# Antibody Fv variants against a Clostridium phage head closure protein

The target is a phage head closure protein from Clostridium.

Target sequence: MKYEIGQFRTTIHIFKKKMITNSMGIQVAKYEKIYSIKAGLITSSIREKEVTLANSNKELTLIKLACRNKEDVTDKDYIFFNDKAYNIRNIQREFNNPCMELLCEEVVE

Starting Fv, with the heavy chain (HC) and light chain (LC) each numbered sequentially: VH: QVQLVQSGAEVKKPGASVKVSCKAFGYTFTDYYIHWVRQAPGQGLEWVGWIRIKSGETNYAQKFQGRVTMTRDTSISTAYMELSRLRSDDTAVYYCARARVPLQNLDIWGQGTMVTVSS VL: DIQMTQSPSSVSASVGDRVTIACRASESNGEYLNWYQQRPGKAPQLLIYADDILRSGVPSRFSGSGSGTDFTLTINSLQPEDFATYYCQQSYRDRSTFGGGTKLEIK

Modelled complex:
């Protein structure tokens, strides 16, 4: 899994969930952009996923992205790619590899 | 082609009600919110409210509480906004727009529906 | 409630000019700021979301900046198709609010 600089041509934005205190003194969630970095799209596919609320199946976009490793990125963070939001389902990091791979699933309601 | 197509223009008298429809094409309707935004002639944009299509949960601007009802019919991918006890200052173009989560940006807009309230 | 103050209310400019439009929220509640362009007789269109992310297909002469309560939209090297009205929008937990708009007119 070695990558050349020219393979990372698309900008992705990584958002981390943070808790902040609002003007009422109540803790609320905010997703703050922590990185805007270049990434390469490795795979893109559509996967059917059962929707528990409606007892139905939905088609969701799954993507695998490669980018420079960022140790503070976790599977609770969000990715924005091509104006769509994705949950990070899995992060693959290899020993002595300067890059990470992100398996991402499209966010739907 | 992702798009929102709204019902045609309406002319109403004060005190009447109007119901505007917004039909979704080209995407999974239940995955998104629909917001309603109006614009009086020569004026800016005014947020009316949203409906979460999946659940039917609604949230209305305080100004419209008690006069607006937002509904949807998921079998025909259509959202509705009904405004009652119309006044002349309700004359506006009413837009529906699709909202993305988690950011709630309005990425696709309907063409607008002119509602004219005159005596 | 968040109130959005947008300034100026109108600006007259020439092709090639740099134009800056400001948007101020009355408080910061963790919501995101979006910018919309509305050409005469048309529905608004999303231009910038999440404070500073350009929507795909929007020209790079547009940029957003700011955080907290103070935000700006900048157009570098104004083009004829940029003459429109611009709106900022911020959603807070239960509601959404638009700024009053800025009409950009050709000089």
């Amino acid at each position: 899994m070695k990558y050349e600089i020219g393979q990372f041509r698309t900008t992705i934005h990584i958002f981390k969930k943070k808790m902040i205190t609002n003007s009422m003194g109540i803790q609320v969630a905010k997703y703050e952009k922590i990185y805007s970095i270049k990434a390469g799209l490795i795979t893109s596919s559509i996967r059917e996923k059962e929707v528990t609320l409606a007892n139905s199946n939905k088609e969701l976009t799954l993507i695998k992205l490669a980018c420079r490793n960022k140790e503070d990125v976790t599977d609770k963070d969000y990715i924005f790619f091509n104006d769509k939001a994705y949950n990070i389902r899995n992060i693959q990091r290899e020993f002595n590899n300067p890059c990470m791979e992100l398996l991402c699933e499209e966010v739907v309601e | 082609q992702v798009q929102l197509v709204q019902s045609g223009a309406e002319v109403k008298k004060p005190g009447a009600s109007v119901k505007v429809s917004c039909k979704a094409f080209g995407y999974t309707f239940t995955d998104y919110y629909i917001h309603w935004v109006r614009q009086a002639p020569g004026q800016g944009l005014e947020w009316v409210g949203w409906i979460r299509i999946k659940s039917g949960e609604t949230n209305y601007a305080q100004k419209f509480q008690g006069r607006v009802t937002m509904t949807r019919d998921t079998s025909i991918s259509t959202a509705y906004m009904e405004l009652s006890r119309l006044r002349s200052d309700d004359t506006a173009v009413y837009y529906c727009a699709r909202a993305r989560v988690p950011l709630q940006n309005l990425d696709i807009w309907g063409q607008g529906t002119m509602v004219t309230v005159s005596s | 409630d968040i109130q959005m103050t947008q300034s100026p209310s109108s600006v007259s400019a020439s092709v090639g000019d740099r134009v800056t439009i400001a948007c101020r929220a009355s408080e910061s509640n963790g919501e995101y700021l979006n910018w919309y362009q509305q050409r005469p007789g048309k529905a608004p269109q999303l231009l910038i979301y999440a404070d500073d992310i350009l929507r795909s297909g929007v020209p790079s002469r547009f940029s957003g900046s700011g955080s907290g309560t103070d935000f700006t939209l900048t157009i570098n090297s104004l083009q004829p198709e940029d003459f429109a009205t611009y709106y900022c929008q911020q959603s807070y937990r239960d509601r959404s609010t638009f700024g009053g708009g800025t009409k950009l007119e050709i000089k």

All structures and binding effects described here are computed predictions rather than measurements.

## LC Tyr49→Arg + LC Ser56→Asp

By the model, this mutant is far less likely to bind than the starting design, which remains the reference. In that design, LC Tyr49 packs against target Asp83, and both it and LC Ser56 hydrogen-bond to this residue. The mutant cannot be placed reliably on the target. An aspartate at LC 56 could repel target Asp83, but its effect is inseparable from the loss of the tyrosine.

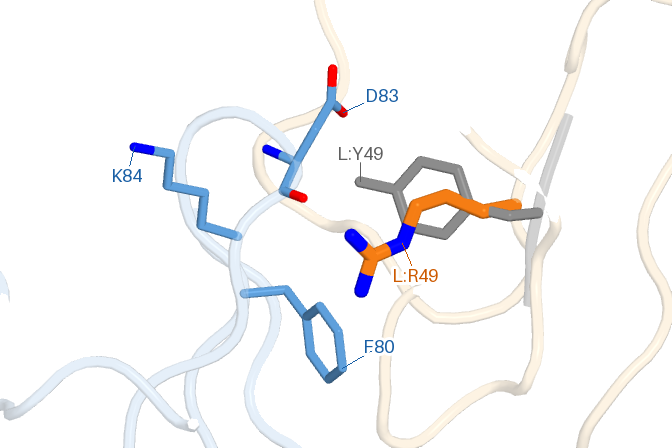
LC Tyr49→Arg overlaid on the reference pose, with the old side chain gray, the new one orange, and target Phe80, Asp83 and Lys84 blue. Dashes in these pictures mark polar contacts in a single prediction; a bond that most other predictions lack is treated as absent in the text.

## HC Asp31→Met + HC Arg100→Ser

These mutations are expected to enhance affinity, and the mutant becomes the reference. HC Met31 packs against target Val51, whereas the aspartate formed a salt bridge with target Lys58 and touched Val108. HC Ser100 only grazes target Asp83, giving up the arginine's packing and its hydrogen bond to that residue's backbone. Elsewhere, LC Asn29 gains contact with target Asn22. With polar interactions lost at both mutated sites, the contacts do not readily explain the improvement.

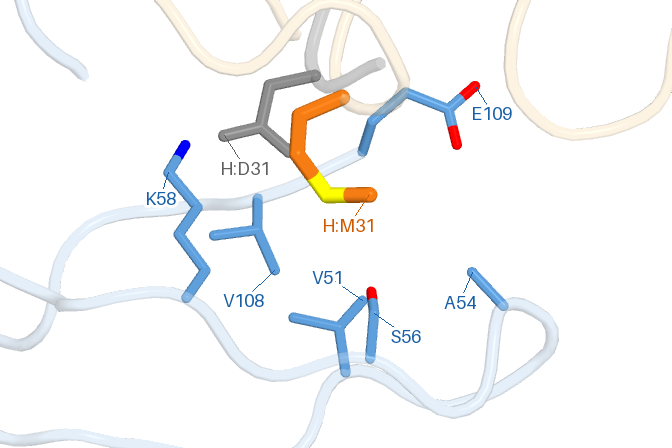
HC Asp31→Met, with target Val51, Lys58 and Val108.

## LC Tyr32→Phe + LC Arg93→Tyr

The model rates this mutant less likely to bind, so the reference stands. LC Phe32 lies against target Phe15 and Tyr31, but lacks the tyrosine's contact with target Lys30 and its hydrogen bond to the Tyr31 backbone. LC Asn29 also stops packing against target Asn22. Neither residue at LC 93 engages the target consistently, making the missing LC 32 hydroxyl a plausible, though unisolated, cause.

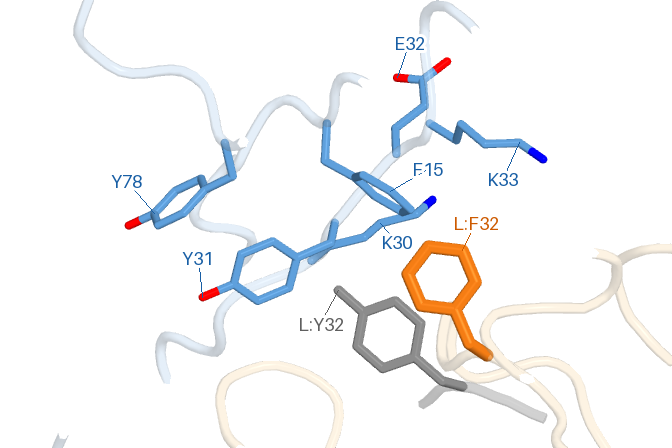
LC Tyr32→Phe, with target Phe15, Lys30 and Tyr31.

## HC Tyr33→Pro + LC Tyr49→Ile

Reduced affinity is expected, and neither mutation is kept. HC Pro33 preserves contact with target Glu109. LC Ile49 still meets target Phe80, but loses the packing and hydrogen bond to Asp83. LC Tyr32 trades target Lys30 for Phe15, while HC Met31 reaches target Leu60 and HC Tyr32 hydrogen-bonds to target Glu106. These additions apparently cannot offset the losses, or any strain that proline imposes on the HC loop.

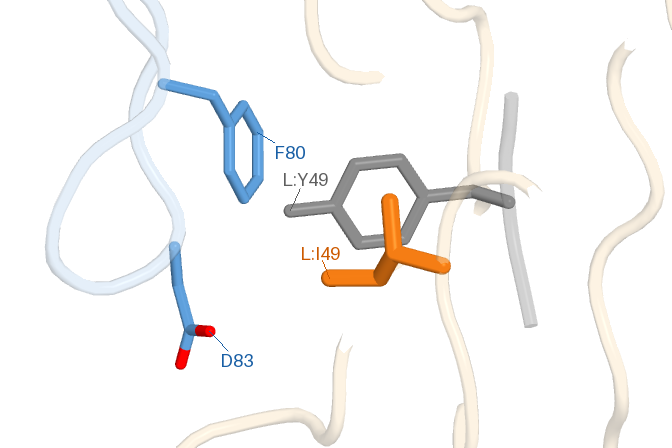
LC Tyr49→Ile, with target Phe80 and Asp83.

## HC Val101→Thr + LC Gly30→Gln

This pair is expected to reduce affinity sharply and is set aside. HC Val101 rests against target Glu109, whereas the similarly sized but more polar threonine only brushes it and nearby residues. LC Gln30 gains packing with target Ile20, while LC Asn29 loses it with target Asn22. Looser HC packing may contribute, as may the loss of a glycine that allows the LC loop unusual backbone angles.

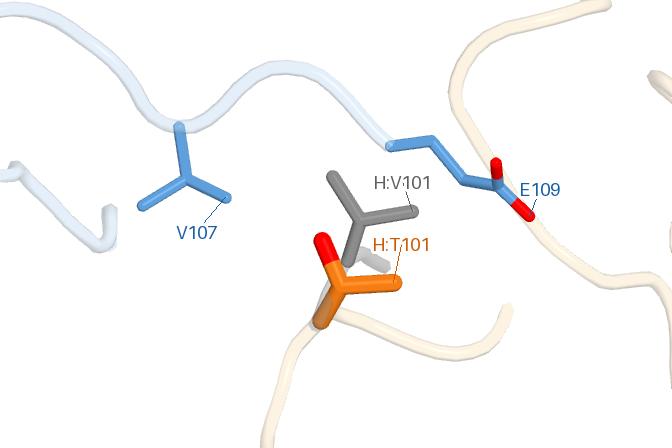
HC Val101→Thr, with target Val107 and Glu109.

## HC Lys54→Asn + HC Pro102→Gly

Binding is much less likely by the model, leaving the reference unchanged. There, HC Lys54 lies against target Leu53, and HC Pro102 lightly touches target Phe80 and Ala85. No dependable complex is predicted for the mutant, so its contacts are unknown. Asparagine lacks lysine's long aliphatic stem and glycine could loosen the third HC loop, either of which might be costly.

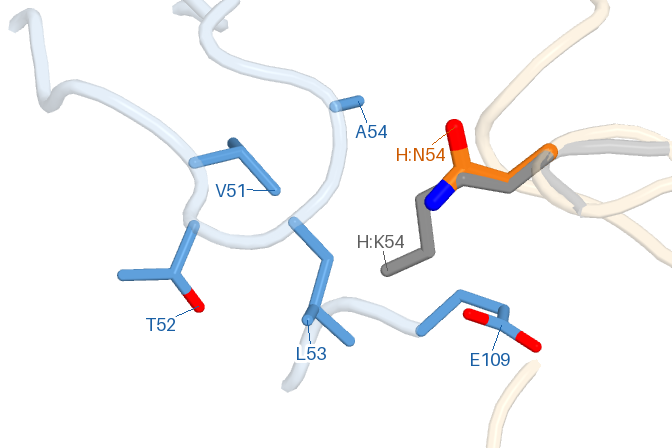
HC Lys54→Asn overlaid on the reference pose, with target Leu53 and Glu109.

## HC Lys54→Met + LC Asn29→Leu

The mutations are expected to reduce affinity and are not retained. HC Met54 keeps the contact with target Leu53 and adds one with Glu109, although it offers that acid no positive charge. LC Leu29 makes no lasting contact, whereas the asparagine packed against target Asn22 and hydrogen-bonded to Ser23. The cost could arise at either site.

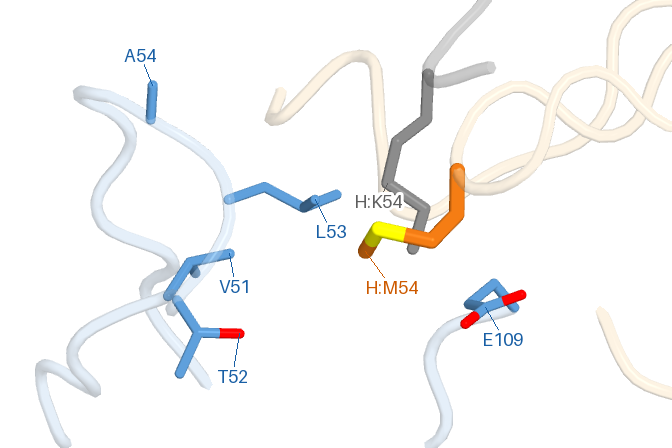
HC Lys54→Met, with target Leu53 and Glu109.

## HC Ala99→Phe + LC Ser28→Gln

This mutant is more likely to bind, by the model, and becomes the reference. LC Gln28 packs against target Ile20, replacing a backbone-to-backbone hydrogen bond with target Ser23. HC 99 has no stable target contact before or after, so any effect of the phenylalanine is probably indirect, perhaps through loop shape.

In that loop, HC Pro102 gains target Val107 and HC Leu103 gains target Lys84. LC Tyr32 shifts its packing from target Tyr31 to Phe15. Packing is lost between HC Arg52 and target Glu109, and between LC Asn29 and target Asn22.

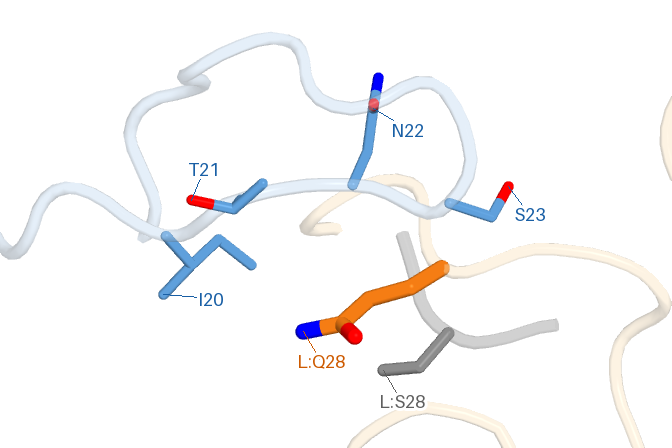
LC Ser28→Gln, with target Ile20 and Ser23.

## HC Val101→Asn + LC Gln28→His + LC Ala50→Ser

Together these mutations are expected to reduce affinity, and the reference is retained. HC Asn101 loses the valine's marginal contact with target Glu109. LC His28 exchanges packing against target Ile20 for backbone hydrogen bonds to Ser23, and LC Ser50 only skims target Phe80, where alanine packed. LC Tyr32 regains packing with target Tyr31, but LC Asp51 loses a salt bridge to target Lys30. That loss and the reduced nonpolar contact may both matter.

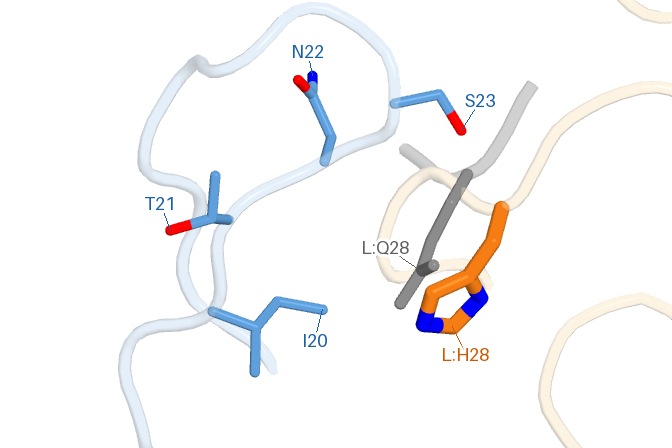
LC Gln28→His, with target Ile20 and Ser23.

## HC Met31→Asn + HC Pro102→Lys + LC Glu31→Asp

The model finds this mutant about as likely to bind as the reference, which stays in place. HC Asn31 keeps target Val108 and hydrogen-bonds to Lys58 instead of packing against it. HC Lys102 retains target Ala85 and Val107, adding packing and a hydrogen bond with Tyr78. Either acid at LC 31 scarcely reaches target Lys30. The extra hydrogen bonds bring no net predicted benefit, possibly because the polar groups must shed water to form them.

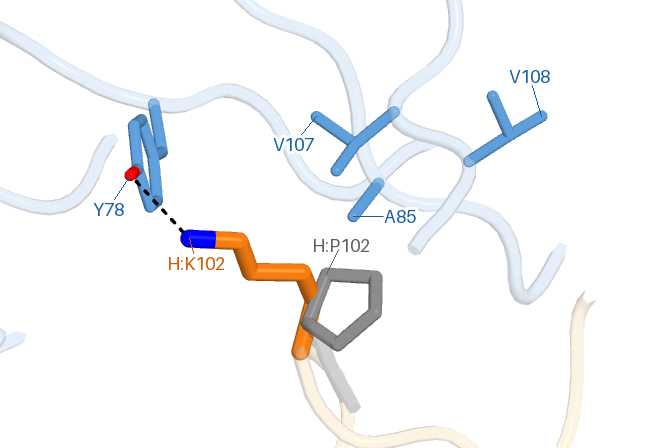
HC Pro102→Lys, with target Tyr78, Ala85 and Val107.

## HC Lys54→Val + LC Tyr49→Met

Affinity is expected to fall, and both mutations are dropped. HC Val54 removes a positive charge close to target Lys58, but also loses the packing with target Leu53. LC Met49 contacts target Phe80 in place of the tyrosine's packing and hydrogen bond with Asp83. LC Ala50 moves from target Phe80 to Phe15, and LC Ser56 loses a hydrogen bond to target Asn82. As with isoleucine, hydrophobic contact alone seems a poor substitute for tyrosine at LC 49.

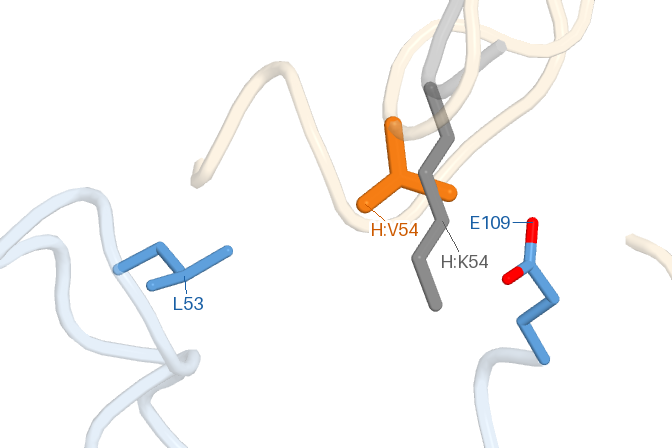
HC Lys54→Val, with target Leu53 and Glu109.

## HC Arg52→Lys + HC Pro102→Leu

A large reduction in affinity is expected, so the reference holds. HC Lys52 keeps the charge but not the salt bridge to target Glu109, suggesting that arginine's reach and geometry matter. HC Leu102 retains target Val107 and exchanges Ala85 for Tyr31.

Contacts also shift more widely. HC Thr28, HC Met31 and LC Tyr32 gain packing, while HC Leu103, LC Gln28 and LC Ala50 lose target Lys84, Ile20 and Phe80, respectively.

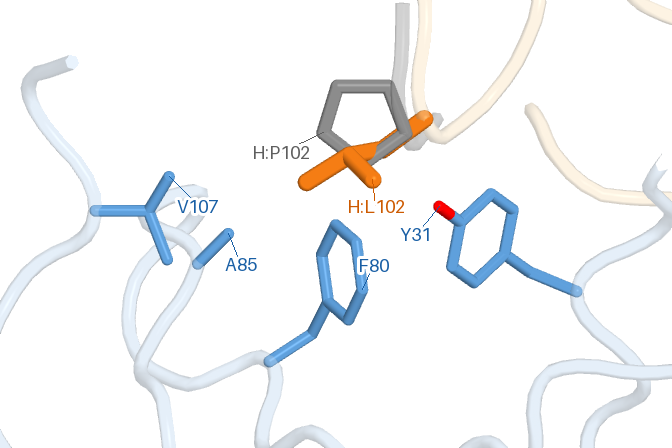
HC Pro102→Leu, with the reference overlaid on the mutant pose beside target Tyr31, Ala85 and Val107.

## LC Gly30→Arg + LC Ala50→Gly

By the model, this mutant is less likely to bind, and it is not carried forward. LC Arg30 makes a backbone hydrogen bond to target Lys30, where glycine had only glancing contact. LC Gly50 lacks the methyl group that met target Phe80. LC Gln28 also loses target Ile20, and LC Tyr32 loses both target Lys30 and its bond to the Tyr31 backbone. These losses plausibly outweigh the new bond.

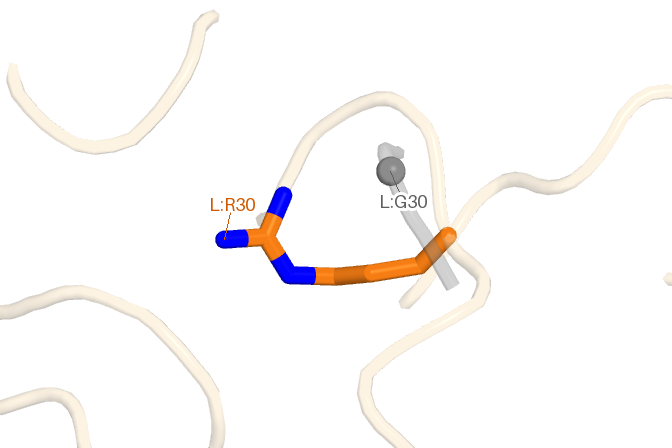
LC Gly30→Arg, with the reference overlaid on the mutant pose and no target residue near enough to draw.

## LC Ala50→Val + LC Arg55→Leu

These mutations are expected to reduce affinity greatly and are discarded. Both add local packing: LC Val50 reaches target Phe15 as well as Phe80, and LC Leu55 lies against target Asp83, which the arginine hardly touched. However, LC Tyr32 shifts from target Phe15 to Tyr31, and LC Asp51 loses its salt bridge to target Lys30. Valine may displace its neighbors, while leucine removes a positive charge near a target carboxylate.

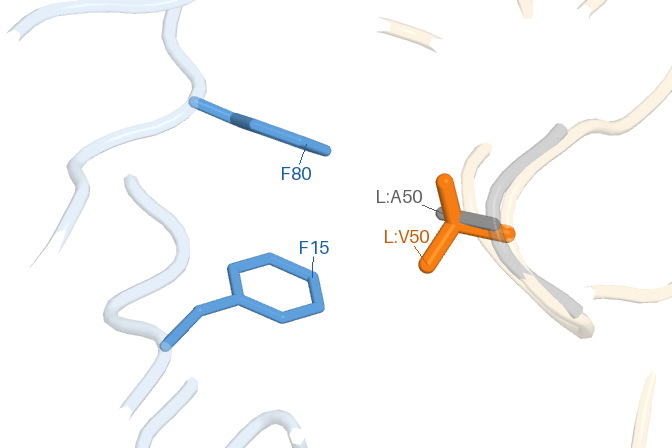
LC Ala50→Val, with target Phe15 and Phe80.

## HC Met31→Asp + LC Asn29→Ile + LC Arg93→Asp

Enhanced affinity is expected, and all three mutations are kept. HC Asp31 restores the salt bridge to target Lys58 while still packing against Val108. Neither LC Ile29 nor LC Asp93 holds a target contact, and their predecessors made little or none.

Target Lys33 gains packing and a hydrogen bond to its backbone from LC Glu31, plus a hydrogen bond with the LC Ala50 backbone. Meanwhile, LC Gln28, Tyr32 and Ala50 lose target Ile20, Phe15 and Phe80, respectively. Better polar pairing with the target's lysines may explain the gain, but no single mutation can be credited.

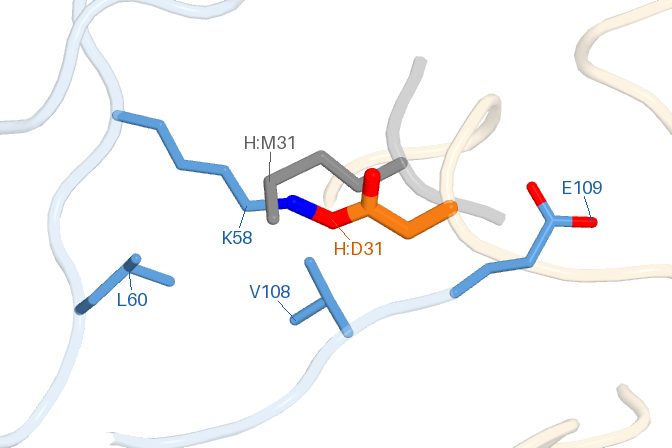
HC Met31→Asp, with target Lys58 and Val108.

## HC Ala99→Phe + HC Arg100→Ser + LC Ser28→Gln + LC Asn29→Ile + LC Arg93→Asp

These net mutations define the best design of the series, with HC 31 back at its starting aspartate. By the model it is far more likely to bind than the starting Fv, and its interface is predicted with moderate confidence.

Final sequence: VH: QVQLVQSGAEVKKPGASVKVSCKAFGYTFTDYYIHWVRQAPGQGLEWVGWIRIKSGETNYAQKFQGRVTMTRDTSISTAYMELSRLRSDDTAVYYCARFSVPLQNLDIWGQGTMVTVSS VL: DIQMTQSPSSVSASVGDRVTIACRASEQIGEYLNWYQQRPGKAPQLLIYADDILRSGVPSRFSGSGSGTDFTLTINSLQPEDFATYYCQQSYDDRSTFGGGTKLEIK

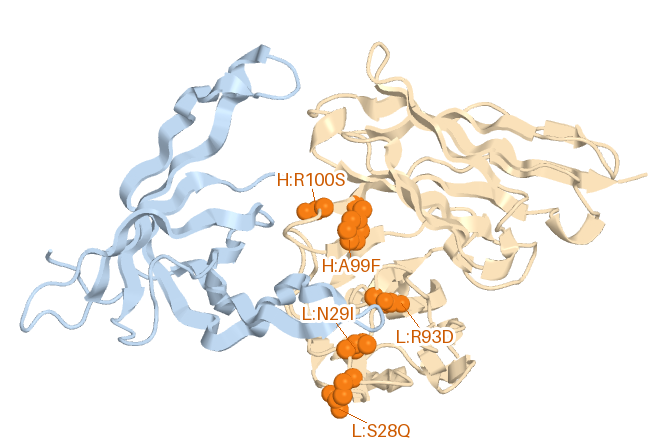
The final complex, with the target pale blue, the binder pale orange and side chains that differ from the start as orange spheres.

Because mutations always come in groups, preferences at individual positions remain inferences. On the LC, the predictions favor hydroxyl-bearing side chains: Tyr49 at target Phe80 and Asp83, Ser56 at target Asn82 and Asp83, and Tyr32 at target Lys30 and the Tyr31 backbone. Acidic LC Glu31 and Asp52 engage target Lys33, while hydrophobic LC Ile53 covers target His13 and Phe15.

On the HC, they favor basic Arg52 and Lys54 facing target Glu109, and nonpolar Val101, Pro102 and Leu103 along the target surface formed by Phe80, Ala85, Val107 and Glu109. HC Asp31 pairs with target Lys58, although methionine and asparagine also appear tolerated there, as does lysine at HC 102.

The predictions disfavor mutants that replace LC Tyr32 or Tyr49, enlarge LC Gly30, alter LC Ala50, make HC 101 polar, shorten HC Arg52 or neutralize HC Lys54. Added hydrophobic packing is no assurance of higher predicted affinity, particularly when it costs a salt bridge or hydrogen bond.